# Mutating a minibinder against a viral metagenome protein

The target was a putative structural protein from a viral metagenome, possibly a single domain of it: MKKAMEKLIQTLKQDEGYRDKIYKDTEGNLTCGWGHKLAEGGPVPEAAAEAFFKMDIAYVVSSMLRIPREYKSKLNEARARVIACMVYNMGYRRAWSFKKMWAAIYLSDWKLAKAEMFASKWAFQIGDGPGGKDDRVERLAEIMLTGVWPKEENQ

The starting design was a 65-residue helical minibinder: MSLETFLTLVSIQLVANADDDVSFLEILDFAEEALENYRDASDDEDDVIDIAEETLEDFERRRRQ

The two are predicted to dock like this:
Amino acid sequence: MKKAMEKLIQTLKQDEGYRDKIYKDTEGNLTCGWGHKLAEGGPVPEAAAEAFFKMDIAYVVSSMLRIPREYKSKLNEARARVIACMVYNMGYRRAWSFKKMWAAIYLSDWKLAKAEMFASKWAFQIGDGPGGKDDRVERLAEIMLTGVWPKEENQ
Amino acid sequence: MSLETFLTLVSIQLVANADDDVSFLEILDFAEEALENYRDASDDEDDVIDIAEETLEDFERRRRQ
């Protein structure tokens, strides 16, 4: 009967207690929730990954609000998405530290903004190198130049 | 409720309700409005909850246009 299972579940949760932050248990295992152990190589269900991703998107949204209005008012939809991708990848502080790129954005100098994205240390860190399959910085920098987000494949 | 918690909850709800026809700039505009209202009412938890609900209702209303 489902009531016996519900009583067991309630007992387990009461005995473990709930933690909303990752902590180390007495054996040194990273742990969260109702005693859920996190192990290197352990599985992450898609529902848990989605919950973390929503938190990461919330971080991006709040980060965009920190950008001074005189800079972000220059961005159209496509260019704002480029900045969001940068914030997601490197965090607000590092994305905001691209001062030459932001100066170019302020002046609506999109050729210079693209060039400053390529000249950055970030471009070398995430590029695939010669013959690579993932050239994220090139895609994002082209969108910064054109202000046009790429259409879906069959368009 | 803390500012960080408020923005996280509002941002999650805005993204969850933002289907294909909602732009990222629209999401940012609604988040900005929510933040401004939170700062005006941050000393009353019931007001903060009302502000979050009004923000989401305004977001849904504009989508239907």

The target's site was mostly helical. It offered nonpolar side chains (I57, A58, V61, M64, L65, A80, A84), positive charges at R66, R69 and K72, and an edge formed by N76 and E77.

From the binder's first helix, S11, I12 and V15 rested on the target between K54 and V61. From its second, F24, L25, L28 and A31 covered nonpolar surface, while E32 formed salt bridges with target R69 and K72. The backbone at binder positions 24 and 25 hydrogen-bonded to target E77.

All structures here were computed, and every statement about binding is a prediction from a modeled interface, not a measurement. Each variant was made from the current lead, initially the starting design, and compared with it.

## F24Y, L28E and A31L

This variant was less likely to bind, by the model, and had no reliable pose. Binder L28 had lain against target V61 and M64, where glutamate would bring charge onto nonpolar surface. That was a plausible cause, though added bulk at 24 and 31 could also have interfered.

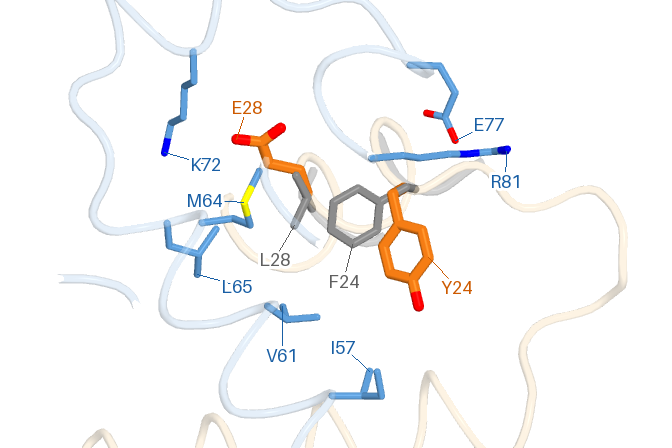
F24Y and L28E overlaid on the earlier pose near target V61, M64 and E77, with old side chains gray, new ones orange and target residues blue. Each close-up shows one of several predicted models, with close polar atoms joined by dashes; the text follows the consensus of the predictions, so the two can differ.

## T8R and L25Y

Predicted binding weakened with this pair, and the binder's placement became uncertain. Binder T8 had only grazed target A58, but L25 had fitted against N76, E77 and A80. A rigid tyrosine ring may have suited that spot poorly, although arginine's part was unknown.

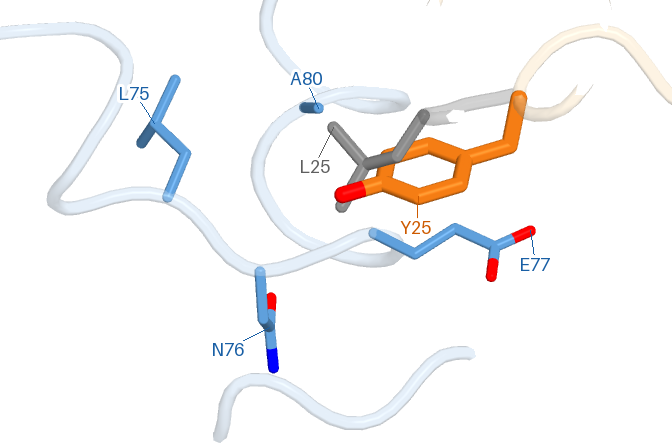
L25Y beside target N76, E77 and A80.

## S11A, L25S and V48I

The model rated this variant less likely to bind and settled on no pose. Serine at 25 would give up most of leucine's nonpolar surface, and alanine at 11 removed a hydroxyl near target A58 and V61. Binder V48 had made no lasting contact, making it a less obvious suspect.

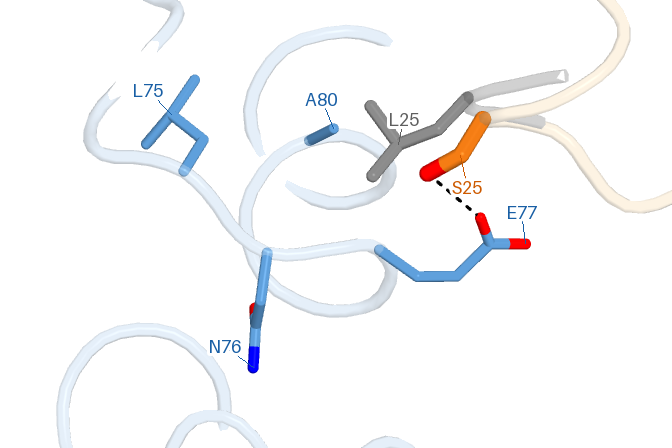
L25S beside target N76, E77 and A80.

## L25S, E32D and E36D

These mutations were predicted to weaken binding, again without a dependable pose. Both acidic changes kept their charge but shortened its reach near target R69. The recurrence of L25S hinted that the leucine mattered, without isolating it.

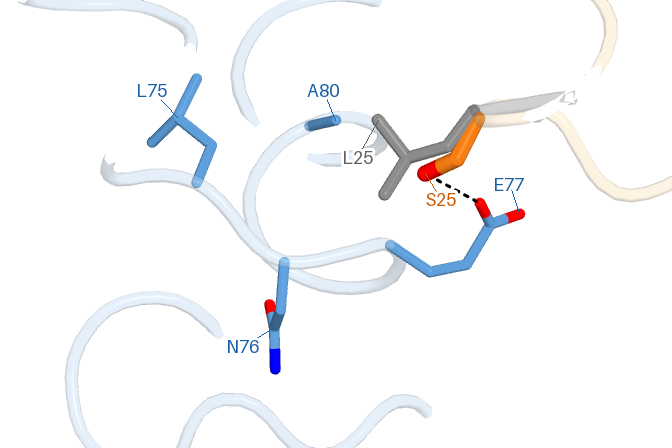
L25S with target L75, N76, E77 and A80.

## V15A, L25W, A31R and E32D

Binding was less likely here, by the model, which could not place the binder with confidence. Alanine shrank the side chain that had touched target I57, tryptophan enlarged the one against A80, and arginine put a long, charged group beside L65. Any of these could have spoiled the fit.

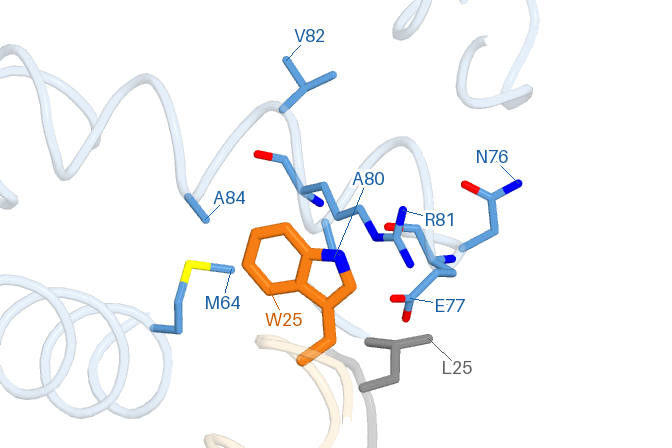
L25W overlaid on the earlier pose near target N76, E77, A80 and R81.

## L7Q, F24T, E32I and E36D

This combination was predicted to bind more weakly and yielded no trustworthy pose. Threonine could hardly cover what binder F24 had covered on target M64, A80, R81 and A84. Isoleucine could not replace the salt bridges of binder E32, and glutamine added polarity near target L65.

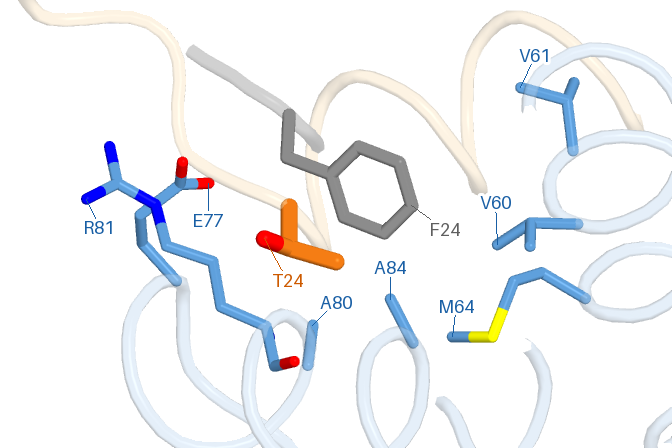
F24T overlaid on the earlier pose near target M64, A80, R81 and A84.

## T8E, E36D and D50A

Predicted binding was essentially unchanged, so the starting design remained the current lead. Binder E8 reached target M55, D36 lost a faint contact with target R69, and position 50 stayed out of the interface. This suggested that E36D had not driven the earlier losses.

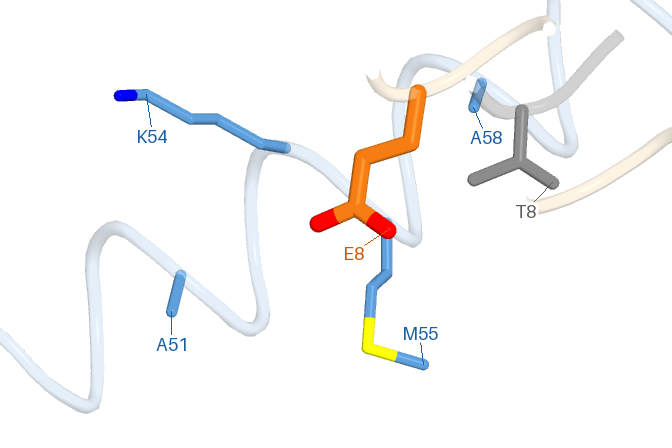
T8E near target K54, M55 and A58.

## S23P and A31G

This variant was predicted to bind more tightly and became the current lead. Binder position 23 still just brushed target E77, and glycine reduced position 31's contact with target L65. Meanwhile binder L7 settled onto L65, and S11 met target S62 and hydrogen-bonded to its backbone. Removing a methyl group may have let the helices seat differently, or proline may have stiffened the loop.

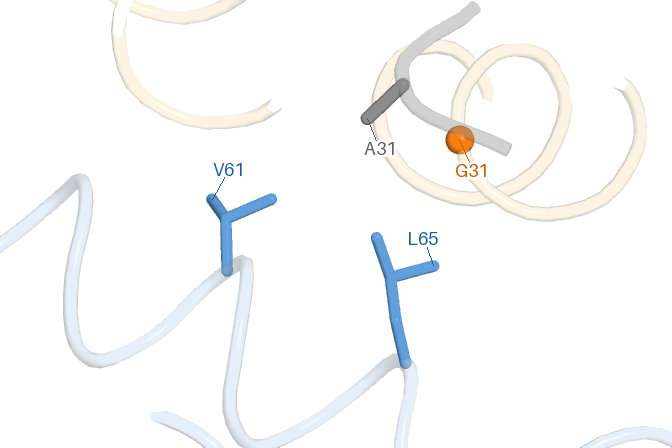
A31G opposite target V61 and L65.

## L7N and L35P

Binding became much less likely, by the model, and no clear pose emerged. Asparagine replaced a leucine resting on target L65 with a smaller, polar group. Binder L35 had scarcely touched the target, but proline lacks the backbone NH that a helix needs and may have distorted the second helix.

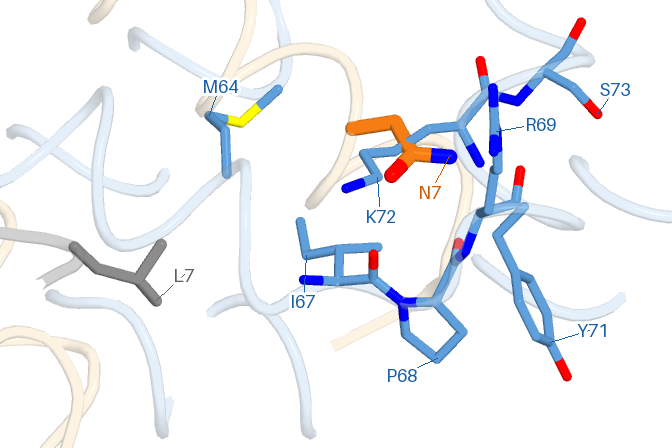
L7N overlaid on the earlier pose near target M64, I67, R69 and K72.

## F24L, E32D and S42G

The model predicted tighter binding, and all three mutations were carried forward. Binder L24 kept target M64, A80 and the backbone hydrogen bond to E77, while giving up V61 and A84. In the current lead, E32 had paired only with target K72, whereas D32 paired with both R69 and K72. Binder L28 gained target L65, and G42 stayed clear.

The shorter acid plausibly fitted the basic pair better. E32D had also appeared in unsuccessful variants, but always with a replacement of L25.

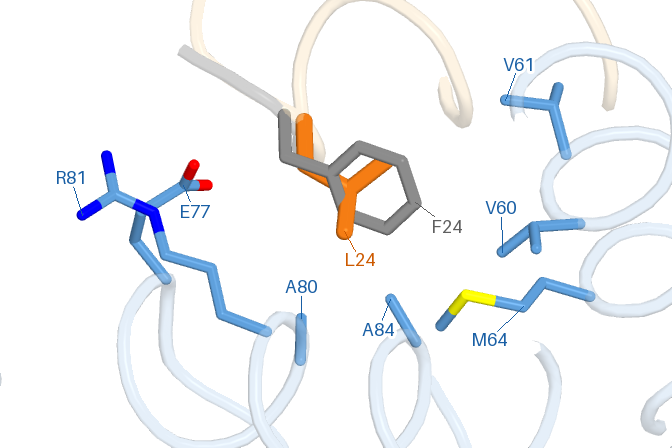
F24L among target V61, M64, A80 and A84.

## L7R, D32N and L35F

Predicted binding fell sharply, and the variant was dropped. Binder R7 touched target S62, L65 and R66, but brought its positive charge close to that of R66. Neutral N32 traded the salt bridges for a hydrogen bond to target K72, and F35 lost a marginal touch on L65. Repulsion and lost charge pairing probably both contributed.

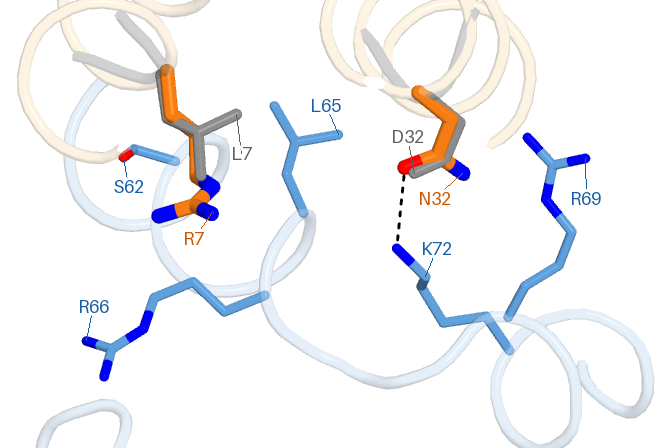
L7R and D32N near target L65, R66, R69 and K72.

## I12V and P23S

This variant was about as likely to bind as the current lead, by the model, and was not kept. Binder V12 sat more fully on target A58, while S23 grazed E77 as proline had. Since undoing the proline cost nothing evident, A31G looked the likelier source of the earlier gain, unless V12 masked a loss.

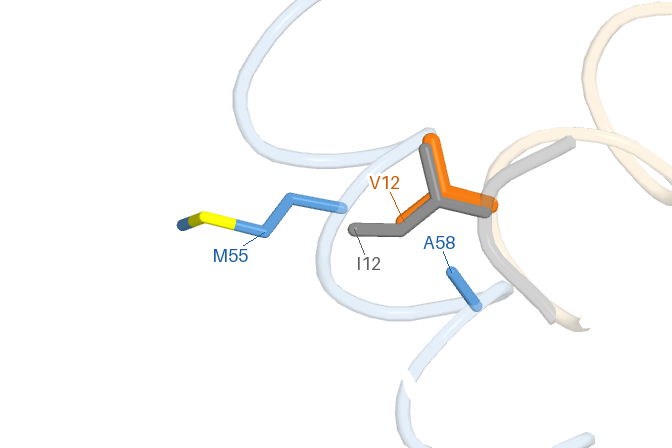
I12V near target M55 and A58.

## D19Q, D32E and E45V

Weaker binding was predicted for this set. The longer E32 lay on target L65 and kept its salt bridge to K72, but lost the one to R69. Binder positions 19 and 45 had no stable contact before or after, so the result supported a preference for aspartate at 32.

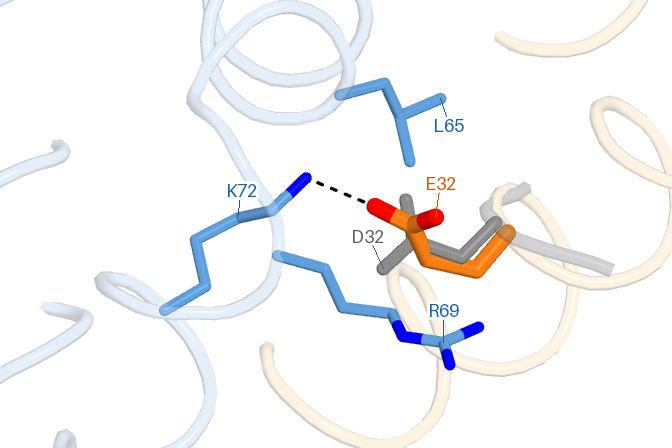
D32E beside target L65, R69 and K72.

## P23E, L28W and E36D

The model judged this variant less likely to bind. Binder W28 extended leucine's contacts on target M64 and L65 to I67, K72 and L75, and hydrogen-bonded to the M64 backbone. Binder D29 gained a salt bridge to K72, and D36 kept one to R69. However, binder E23 put negative charge beside target E77. Repulsion may have outweighed the gains, or tryptophan may have strained the fit.

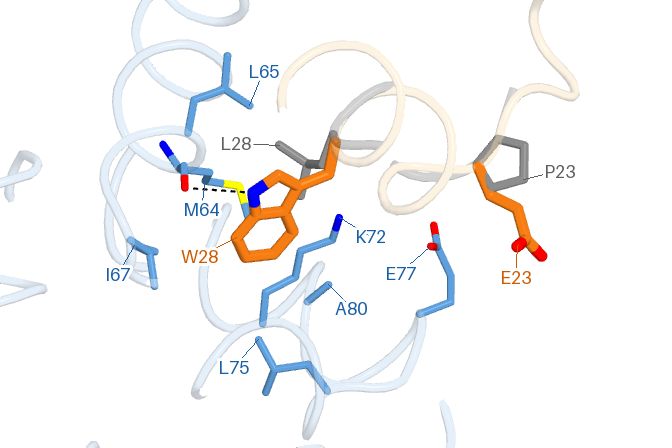
L28W and P23E near target M64, L65, K72, L75 and E77.

## L3Y, T8E, V10I and D19S

Together these mutations were predicted to tighten binding, giving a new current lead. Among them, only I10 reached the target, lightly touching L65. Elsewhere, binder E4 formed a salt bridge with target R66, and L7 spread onto S62 and R66. The benefit may have come from a reseated first helix, with no single mutation identifiable as the cause.

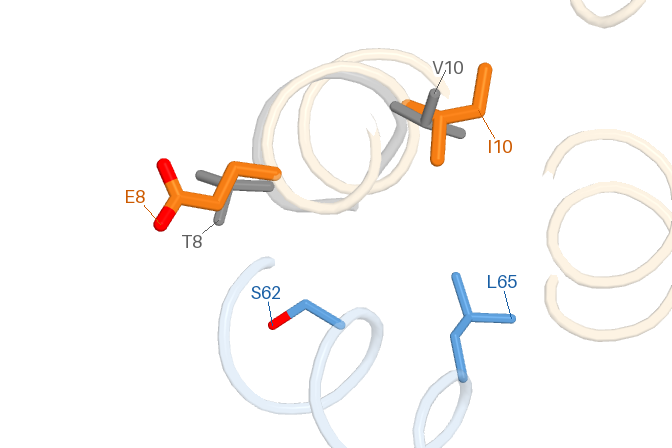
V10I and T8E near target S62 and L65.

## S11T, V15T, L28V and D32E

This variant was predicted to bind far more weakly. Binder T11 lost serine's hydrogen bond to the target S62 backbone, and T15 put a hydroxyl against target I57 and V61 while losing A58. Binder V28 still touched target M64 and L65, but E32 again lost R69. Binder E4 and L7 also left target R66, and L24 left M64. These seemingly conservative changes appeared to loosen the hold of both helices.

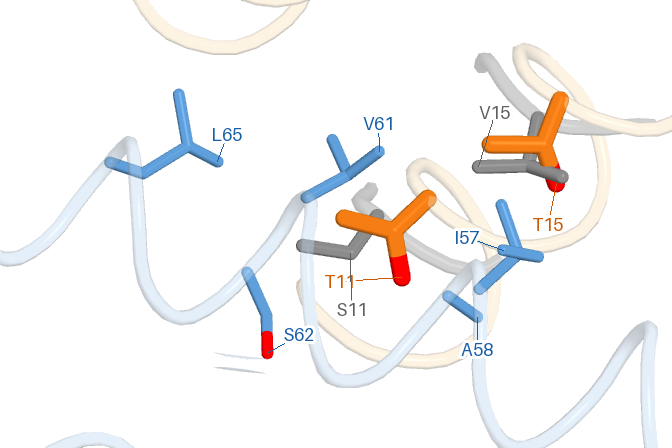
S11T and V15T facing target I57, A58, V61 and S62.

## N17A, D20P and A52I

Binding was more likely, by the model, and this variant became the current lead. None of these positions held a contact with the target before or after, so contacts did not explain the gain. Alanine favors helices and proline restricts loops, which may have steadied the binder's own fold.

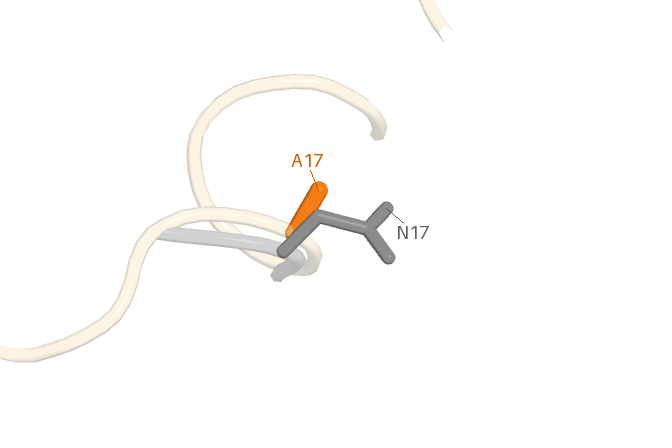
N17A, with no target residue close enough to be drawn.

## L24I, I27Y and E33A

The prediction was for weaker binding, so the current lead stood. Binder I24 kept leucine's contacts and added target R81, Y27 touched V61 as isoleucine had, and A33 lost a slight contact with R69. Binder S11 and I12 gained target A58, while V15 shifted from V61 toward K54. Tyrosine's bulk may have displaced the first helix, but the contacts gave no clear verdict.

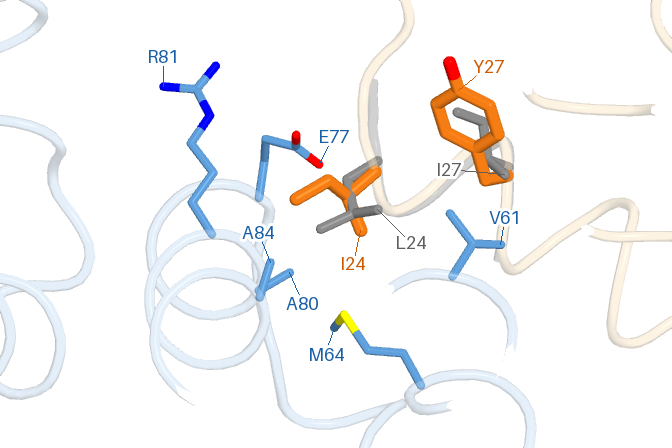
L24I and I27Y near target V61, M64, A80 and R81.

## The final design and what the target wants

The best design overall was the variant that added N17A, D20P and A52I: MSYETFLELISIQLVAAASPDVPLLEILDFGDEALENYRDAGDDEDDVIDIIEETLEDFERRRRQ

It also retained L3Y, T8E, V10I, D19S, S23P, F24L, A31G, E32D and S42G. It was predicted to bind far more tightly than the starting design, with a confidently modeled interface.

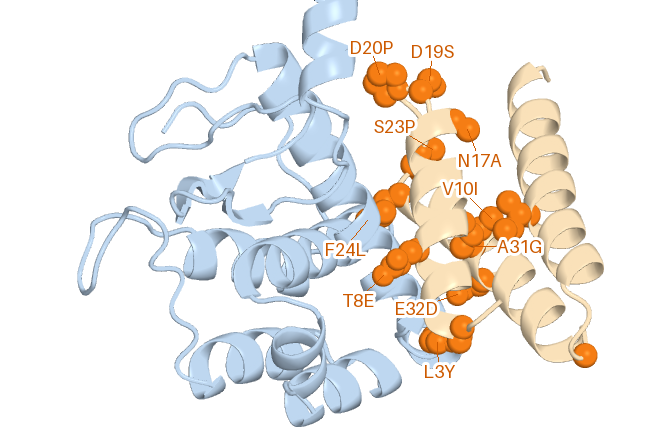
The final complex, with the target pale blue, the binder pale orange and side chains that differ from the start as orange spheres.

The predictions favored medium-sized aliphatic side chains over the target's nonpolar surface: binder L7, L28 and L35 on L65, V15 and I27 on V61, and L24 and L25 on A80, with L24 and L28 also covering M64. They favored small residues at binder positions 11 and 31: serine to hydrogen-bond with the target S62 backbone, and probably glycine beside L65.

Among polar contacts, the favored designs kept the backbone at binder positions 24 and 25 bonded to target E77. They also matched the target's basic residues with acids, notably binder D32 between R69 and K72, supported by E36 at R69.

The predictions argued against replacing binder L7 or L25, lengthening or neutralizing D32, and putting proline within the second helix. They also disfavored positive charge near target R66, negative charge near E77, and polar groups on the nonpolar patch. Because mutations always came in groups, these preferences were inferences, and additional contacts alone did not ensure tighter predicted binding.